Side-chain swaps in a minibinder against a SnoaL-like protein

The binder covers a mostly helical patch of a SnoaL-like domain-containing protein from Burkholderiales. The surface mixes aromatic and aliphatic side chains with several arginines, along with glycines that leave the backbone accessible. All structures and outcomes here are computed rather than measured, so every effect on binding is a prediction.

Target sequence: MTKLSSNAQLVSTIFDEVAKGNGVPFWEACHEDLVWRTIGDSSWSGEFVGKRVIIDEIFRPLGRVLIERATIPSQLIDGGDIIVLQAKGKNLTTDGQRYDNDYVFVIHFRDGKIARYEEYCDTELITRILPDRIAAKVMLKSRPT

Starting binder, 64 residues: SEEELEAKFASLSPEERREFLADFFAMLGLPDAELQKFMDKNGPNITAEQFMEWYREWKRRIRR

A model of the two together, with the target as the first chain:
Amino acid sequence: MTKLSSNAQLVSTIFDEVAKGNGVPFWEACHEDLVWRTIGDSSWSGEFVGKRVIIDEIFRPLGRVLIERATIPSQLIDGGDIIVLQAKGKNLTTDGQRYDNDYVFVIHFRDGKIARYEEYCDTELITRILPDRIAAKVMLKSRPT
Amino acid sequence: SEEELEAKFASLSPEERREFLADFFAMLGLPDAELQKFMDKNGPNITAEQFMEWYREWKRRIRR
Repeated sequence: MTKLSSNAQLVSTIFDEVAKGNGVPFWEACHEDLVWRTIGDSSWSGEFVGKRVIIDEIFRPLGRVLIERATIPSQLIDGGDIIVLQAKGKNLTTDGQRYDNDYVFVIHFRDGKIARYEEYCDTELITRILPDRIAAKVMLKSRPT
Repeated sequence: SEEELEAKFASLSPEERREFLADFFAMLGLPDAELQKFMDKNGPNITAEQFMEWYREWKRRIRR
């Protein structure tokens, strides 16, 4: 790639950090009204609007069902305001099963920040391996400290 | 920056600090077991210094 857009450079930097286990730069790059979409019809699928909702409905529950988590990027395709990233998951569930999904992330920019994040993945693997999302919201710790 | 992060954490009440940690660990993609380990070692009244000590050690760990 001879000339990456500024959005592509940002995604590359973000996912280099994500690969190390640092998700903070991703969140800092997102609009507050970020739309998160996971394809399919699983309990983890759908559109979630706003950082607060996404953390509560997806990221906190994922922390309850996974004991190892990594997302390893591979190929980035620079569309300017739309960046496409291939990645592989390296995850282990709390009951000892591998959850190593294959991803295509379609990342939409507005004004230099991420406005929409679409996750294309193996939804059969989600349904077979991950607990139901609502059950995950109450797992591990029945009460907050 | 680390200074901004520490100042933010220091400004929070004890209950807000616990919620901030839960969000922060989730945003990093860490399992809840890691949060529980931190809370068991340092709680219930988490100081900004305890959080920043953990944060710096975590950063060293992921860079290896």

The binder's second helix supplies much of the starting interface. Its E19 and D23 form salt bridges with target R60, and D23 also pairs with target R52, while binder F24, A26, M27 and L28 together cover target V24, W27, I55 and F59. The following loop and the third and fourth helices add further contacts. Each design is made from, and compared with, the best so far, called the template.

The first design makes the swap D32->W at the start of the binder's third helix. The aspartate lies against target G63 and R64, with a backbone hydrogen bond to the glycine and a salt bridge to the arginine. The predicted effect is negative. No reliable pose emerges, but trading a small acid for a bulky neutral ring plausibly suits this basic edge less well.

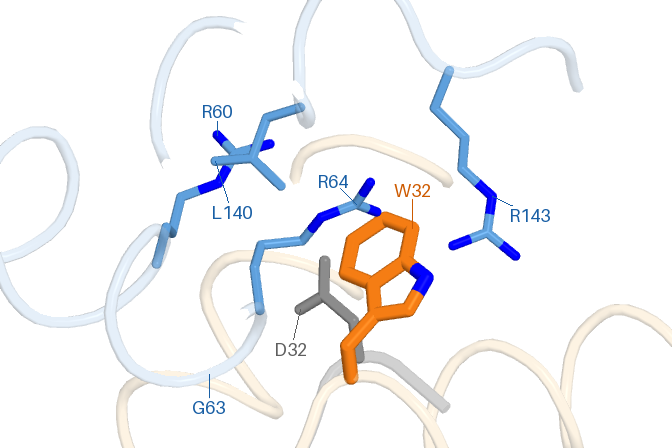
D32->W, with the old side chain in gray, the new one in orange, and target residues including R60, G63 and R64 in blue. Each close-up shows one of several predicted models, with close polar atoms joined by dashes; the text goes by what most predictions agree on, which may be fewer bonds.

The next design combines F24->M, D32->G and I62->N. Binder F24 rests on target V24, D32 engages target G63 and R64, and I62, in the fourth helix, meets target K20 and N22. Together the swaps are predicted to destabilize the complex greatly, and the binder's placement becomes uncertain. Reduced hydrophobic contact and a more flexible backbone could both contribute.

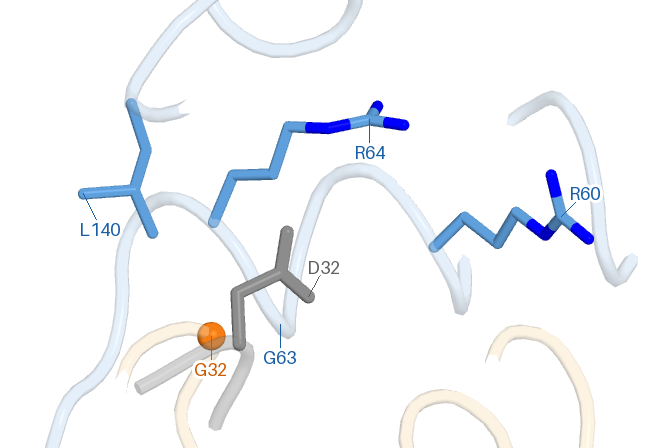
D32->G, laid onto the template's pose, near target R60, G63 and R64.

E19->R reverses the charge of a second-helix residue that pairs with target R60. This is predicted to destabilize the complex. The new contacts cannot be assigned with confidence, though an arginine facing another arginine would likely turn attraction into repulsion.

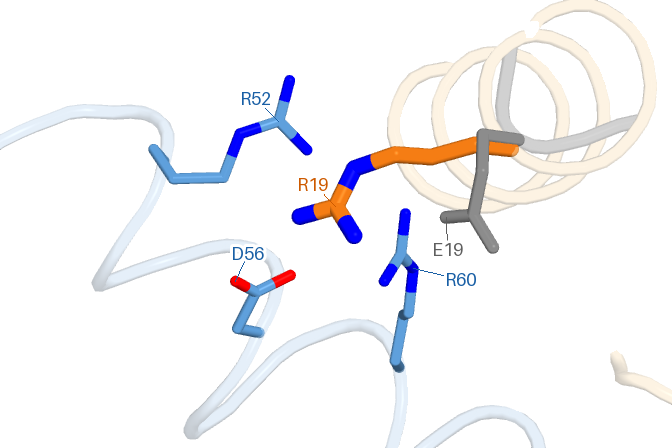
E19->R with target R52, D56 and R60.

M27->E, L30->G and I62->L come together. Binder M27 packs against target W27 and I55 and has a hydrogen bond to W27 involving the backbone. Loop residue L30 only grazes target G63, and I62 touches target K20 and N22. The predicted effect is strongly negative, with no trustworthy pose. Placing a carboxylate against hydrophobic side chains is a reasonable suspect, although that swap is not tested alone.

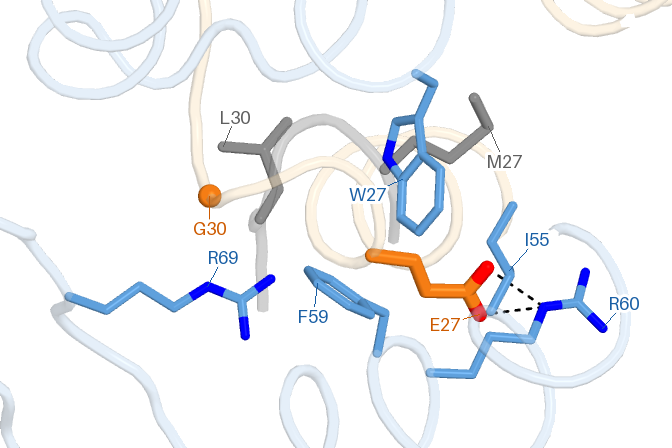
M27->E and L30->G with target W27, I55, F59, R60 and R69.

Along the second helix, a design introduces R18->M, A22->N and A26->R. Binder R18 has no consistent partner, A22 brushes target R60, and A26 sits against target F59 and R60. A large destabilization is predicted, and the docking is unresolved. An arginine at 26 may be too long and too positive beside target R60, but the other swaps could share the blame.

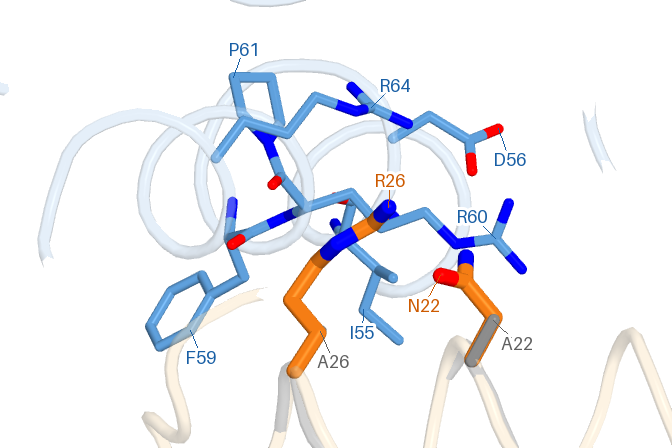
A26->R and A22->N, laid onto the template's pose, near target D56, F59, R60 and R64.

L28->F puts an aromatic ring at the end of the second helix, where the leucine contacts target V24. The predicted effect is negative. Without a dependable pose, the reason is a guess: the ring may be too bulky to let the helix settle near the target backbone.

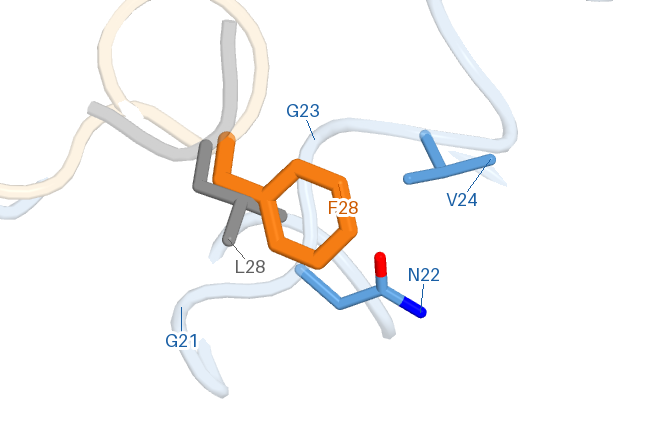
L28->F with target G21, N22, G23 and V24.

Another design joins E19->Y, L28->P and D32->V. In the template, the two acids pair with target R60 and R64 respectively, and the leucine leans on target V24. The combination is predicted to destabilize the complex severely and gives no clear binding arrangement. Both charges disappear and proline may distort the helix end, so several causes are possible.

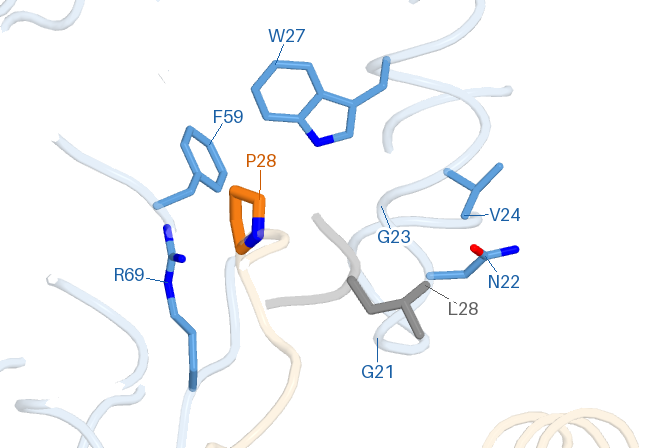
L28->P, laid onto the template's pose, near target G23, V24, W27 and F59.

I62->V trims one carbon from the fourth-helix side chain that rests on target K20 and N22. Its predicted effect is negative. The valine's contacts are uncertain, but the shorter side chain may cover this edge of the site less fully.

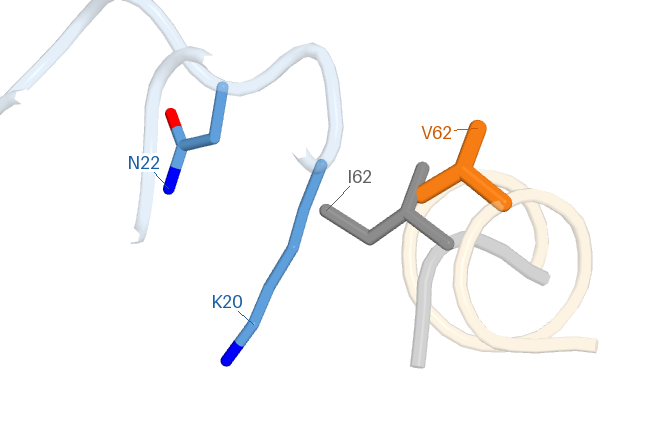
I62->V with target K20 and N22.

A26->L enlarges the binder alanine that lies against target F59 and R60. This single swap is predicted to destabilize the complex greatly, leaving no credible pose. Since leucine keeps the position hydrophobic, size is the likely problem, a reading that also fits the earlier design with arginine here.

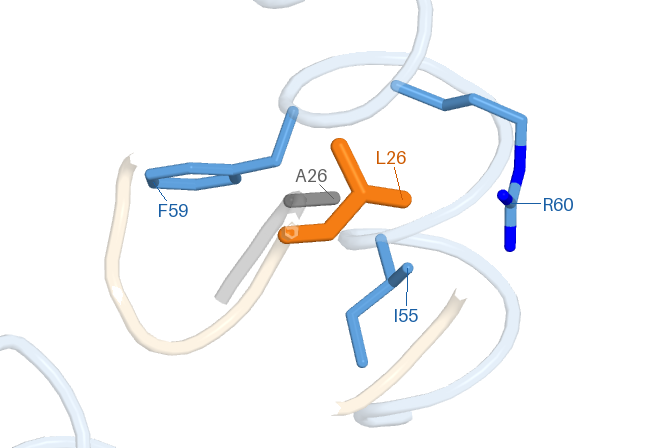
A26->L with target I55, F59 and R60.

R63->S changes a residue near the end of the binder's fourth helix that makes no lasting contact with the target. The predicted effect is positive, and this design replaces the starting sequence as the template. The serine has no steady partner either, so contacts do not explain the gain. Removing positive charge may help against an arginine-rich surface.

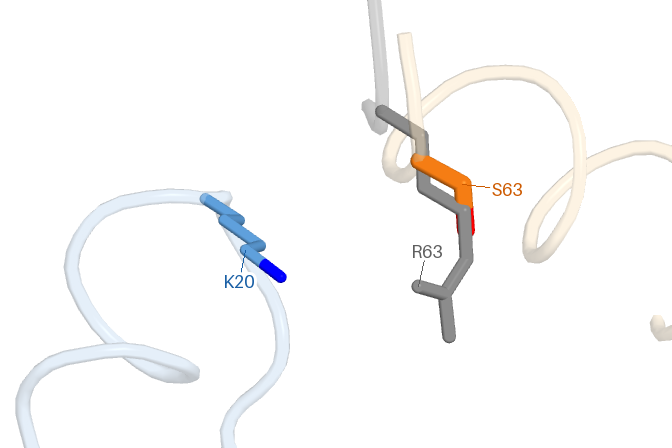
R63->S with target K20.

With S63 in place, D32->L returns to the start of the third helix. In this template the aspartate touches target G63 and R64 and bonds to the G63 backbone, though the salt bridge is not seen. The swap is predicted to destabilize the complex. Leucine keeps the backbone hydrogen bond and the contact with R64 but no longer packs against G63. A short acidic side chain probably fits better here, consistent with the tryptophan, glycine and valine designs.

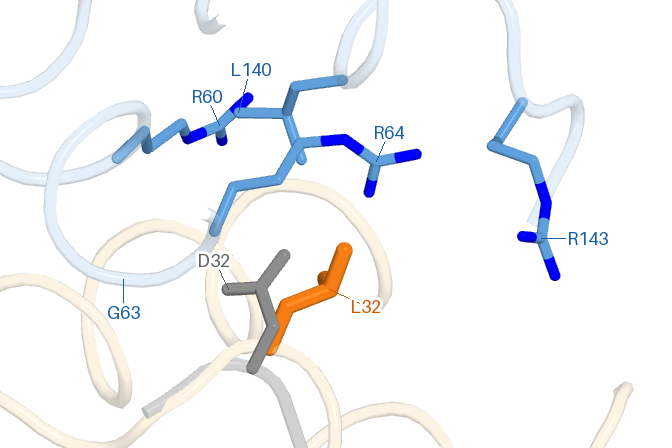
D32->L with target R60, G63, R64, L140 and R143.

P31->N alters the loop between the second and third helices, where the proline sits on target I67. The predicted effect is strongly negative, and the binder cannot be placed reliably. Proline likely provides both a nonpolar contact and a constrained turn, neither of which asparagine reproduces well.

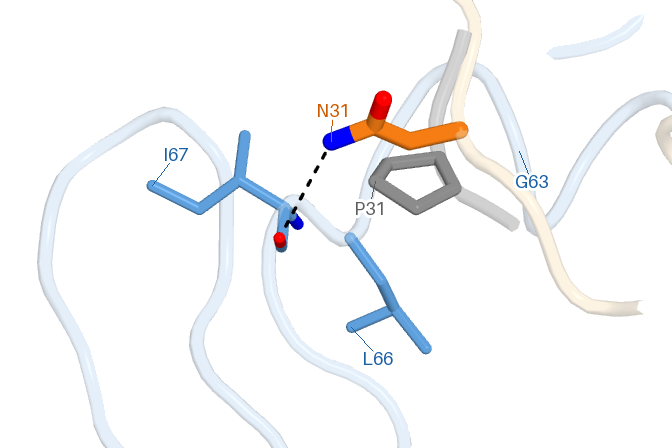
P31->N with target G63, L66 and I67.

The next design carries A33->P and Q36->E in the third helix and R64->Q at the binder's C-terminus. None of the old residues contacts the target consistently. The set is predicted to stabilize the complex, and all three swaps enter the template. P33 now rests on target I67, E36 lightly touches target R143, and binder L28 gains a backbone-to-backbone hydrogen bond with target G23. Proline is often tolerated in a helix's first turn, and the other swaps make the binder more negative. Either shape or charge could help, and no single swap can be credited.

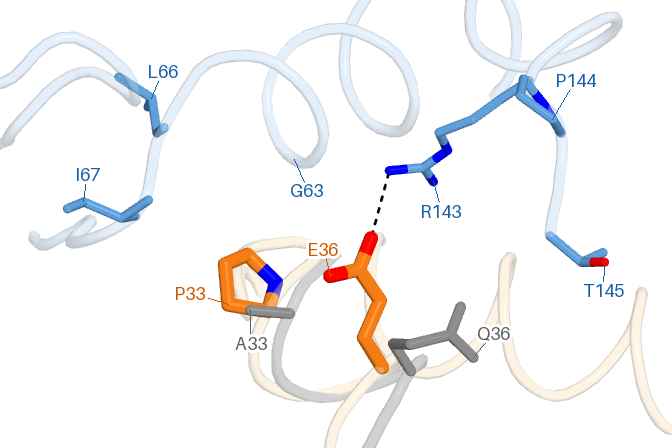
Q36->E and A33->P with target residues including L66, I67 and R143.

L28->A shortens the binder residue that now both contacts target V24 and bonds to the backbone of target G23. The predicted effect is positive, so the alanine is carried forward. It keeps the hydrogen bond and gives up the V24 contact. Close backbone approach seems to matter more here than side-chain burial. That would fit the poorer results with bulky phenylalanine and with the design containing proline, which restricts the backbone.

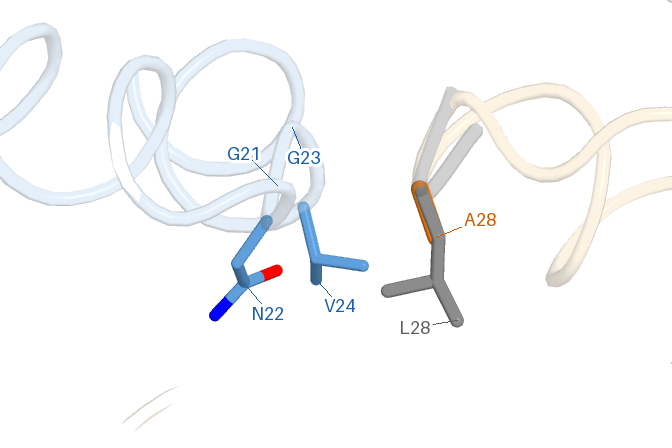
L28->A with target G21, N22, G23 and V24.

D23->E, G29->L and P31->H change the second helix and its following loop. Binder D23 bridges target R52 and R60 while lying near the like-charged target D56, G29 skims target R69, and P31 covers target I67. A large destabilization is predicted. E23 loses both salt bridges and only grazes target R52 and I55. L29 contacts target G21, G23, F59 and R69, and H31 meets target L66 and I67. Elsewhere, binder M27 gains a backbone hydrogen bond with target G23, while E19 loses a backbone hydrogen bond to target R60 that appeared with L28->A. The added packing apparently cannot offset the lost charge pairs or a possibly strained loop.

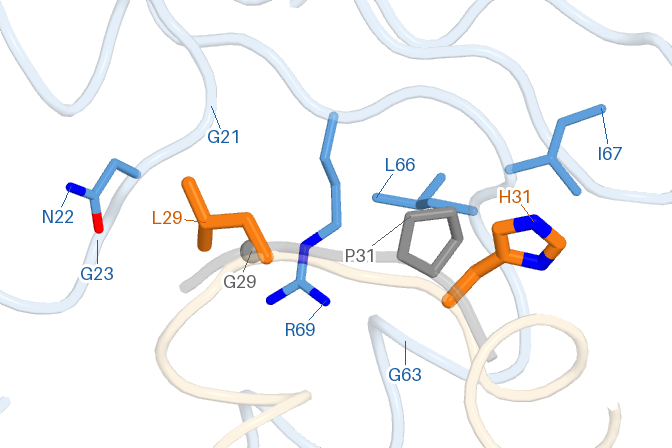
P31->H and G29->L with target residues including G21, G23, L66, I67 and R69.

E19->L replaces the glutamate that holds target R60 through both a salt bridge and a backbone hydrogen bond. The predicted effect is negative. Leucine scarcely reaches R60, binder A26 loses its contacts with target F59 and R60, and binder D23 is no longer close to target D56. The glutamate may therefore help seat this stretch of helix, in keeping with the arginine and tyrosine designs.

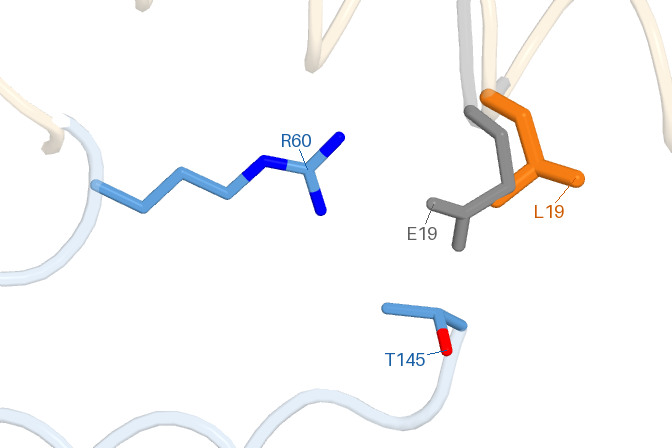
E19->L with target R60 and T145.

The best design overall is the template carrying L28->A, A33->P, Q36->E, R63->S and R64->Q. Relative to the start, the predicted effect is strongly positive, and the interface is modeled with confidence. In this model binder E36 lies against target K141 and the P33 contact with target I67 is not retained, so the exact roles of those two swaps remain uncertain.

Final binder sequence: SEEELEAKFASLSPEERREFLADFFAMAGLPDPELEKFMDKNGPNITAEQFMEWYREWKRRISQ

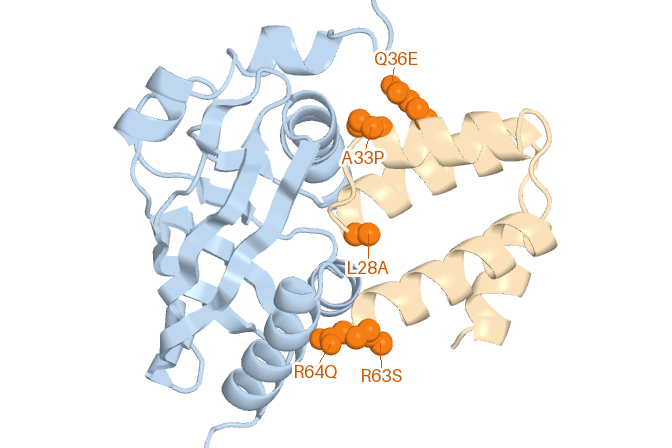
The whole final complex, with the target in pale blue, the binder in pale orange, and side chains that differ from the start as orange spheres.

Against this target, the predictions favor acids facing the arginines: binder E19 at target R60, D23 between target R52 and R60, and D32 beside target R64, with its backbone bonded to target G63. They favor small side chains at binder positions 26 and 28, where the helix approaches target F59 and G23, and proline at 31 against target I67. Isoleucine is preferred over valine at binder position 62, which joins W58 over target N22. Hydrophobic F24 and M27 cover target V24, W27 and I55 and appear worth keeping, although they are changed only in combinations.

Less positive charge at the binder's C-terminus also accompanies predicted gains. The predictions disfavor removing or reversing the interface acids, adding bulk at 26 or 28, and replacing the loop proline, and they more tentatively warn against a charge at 27.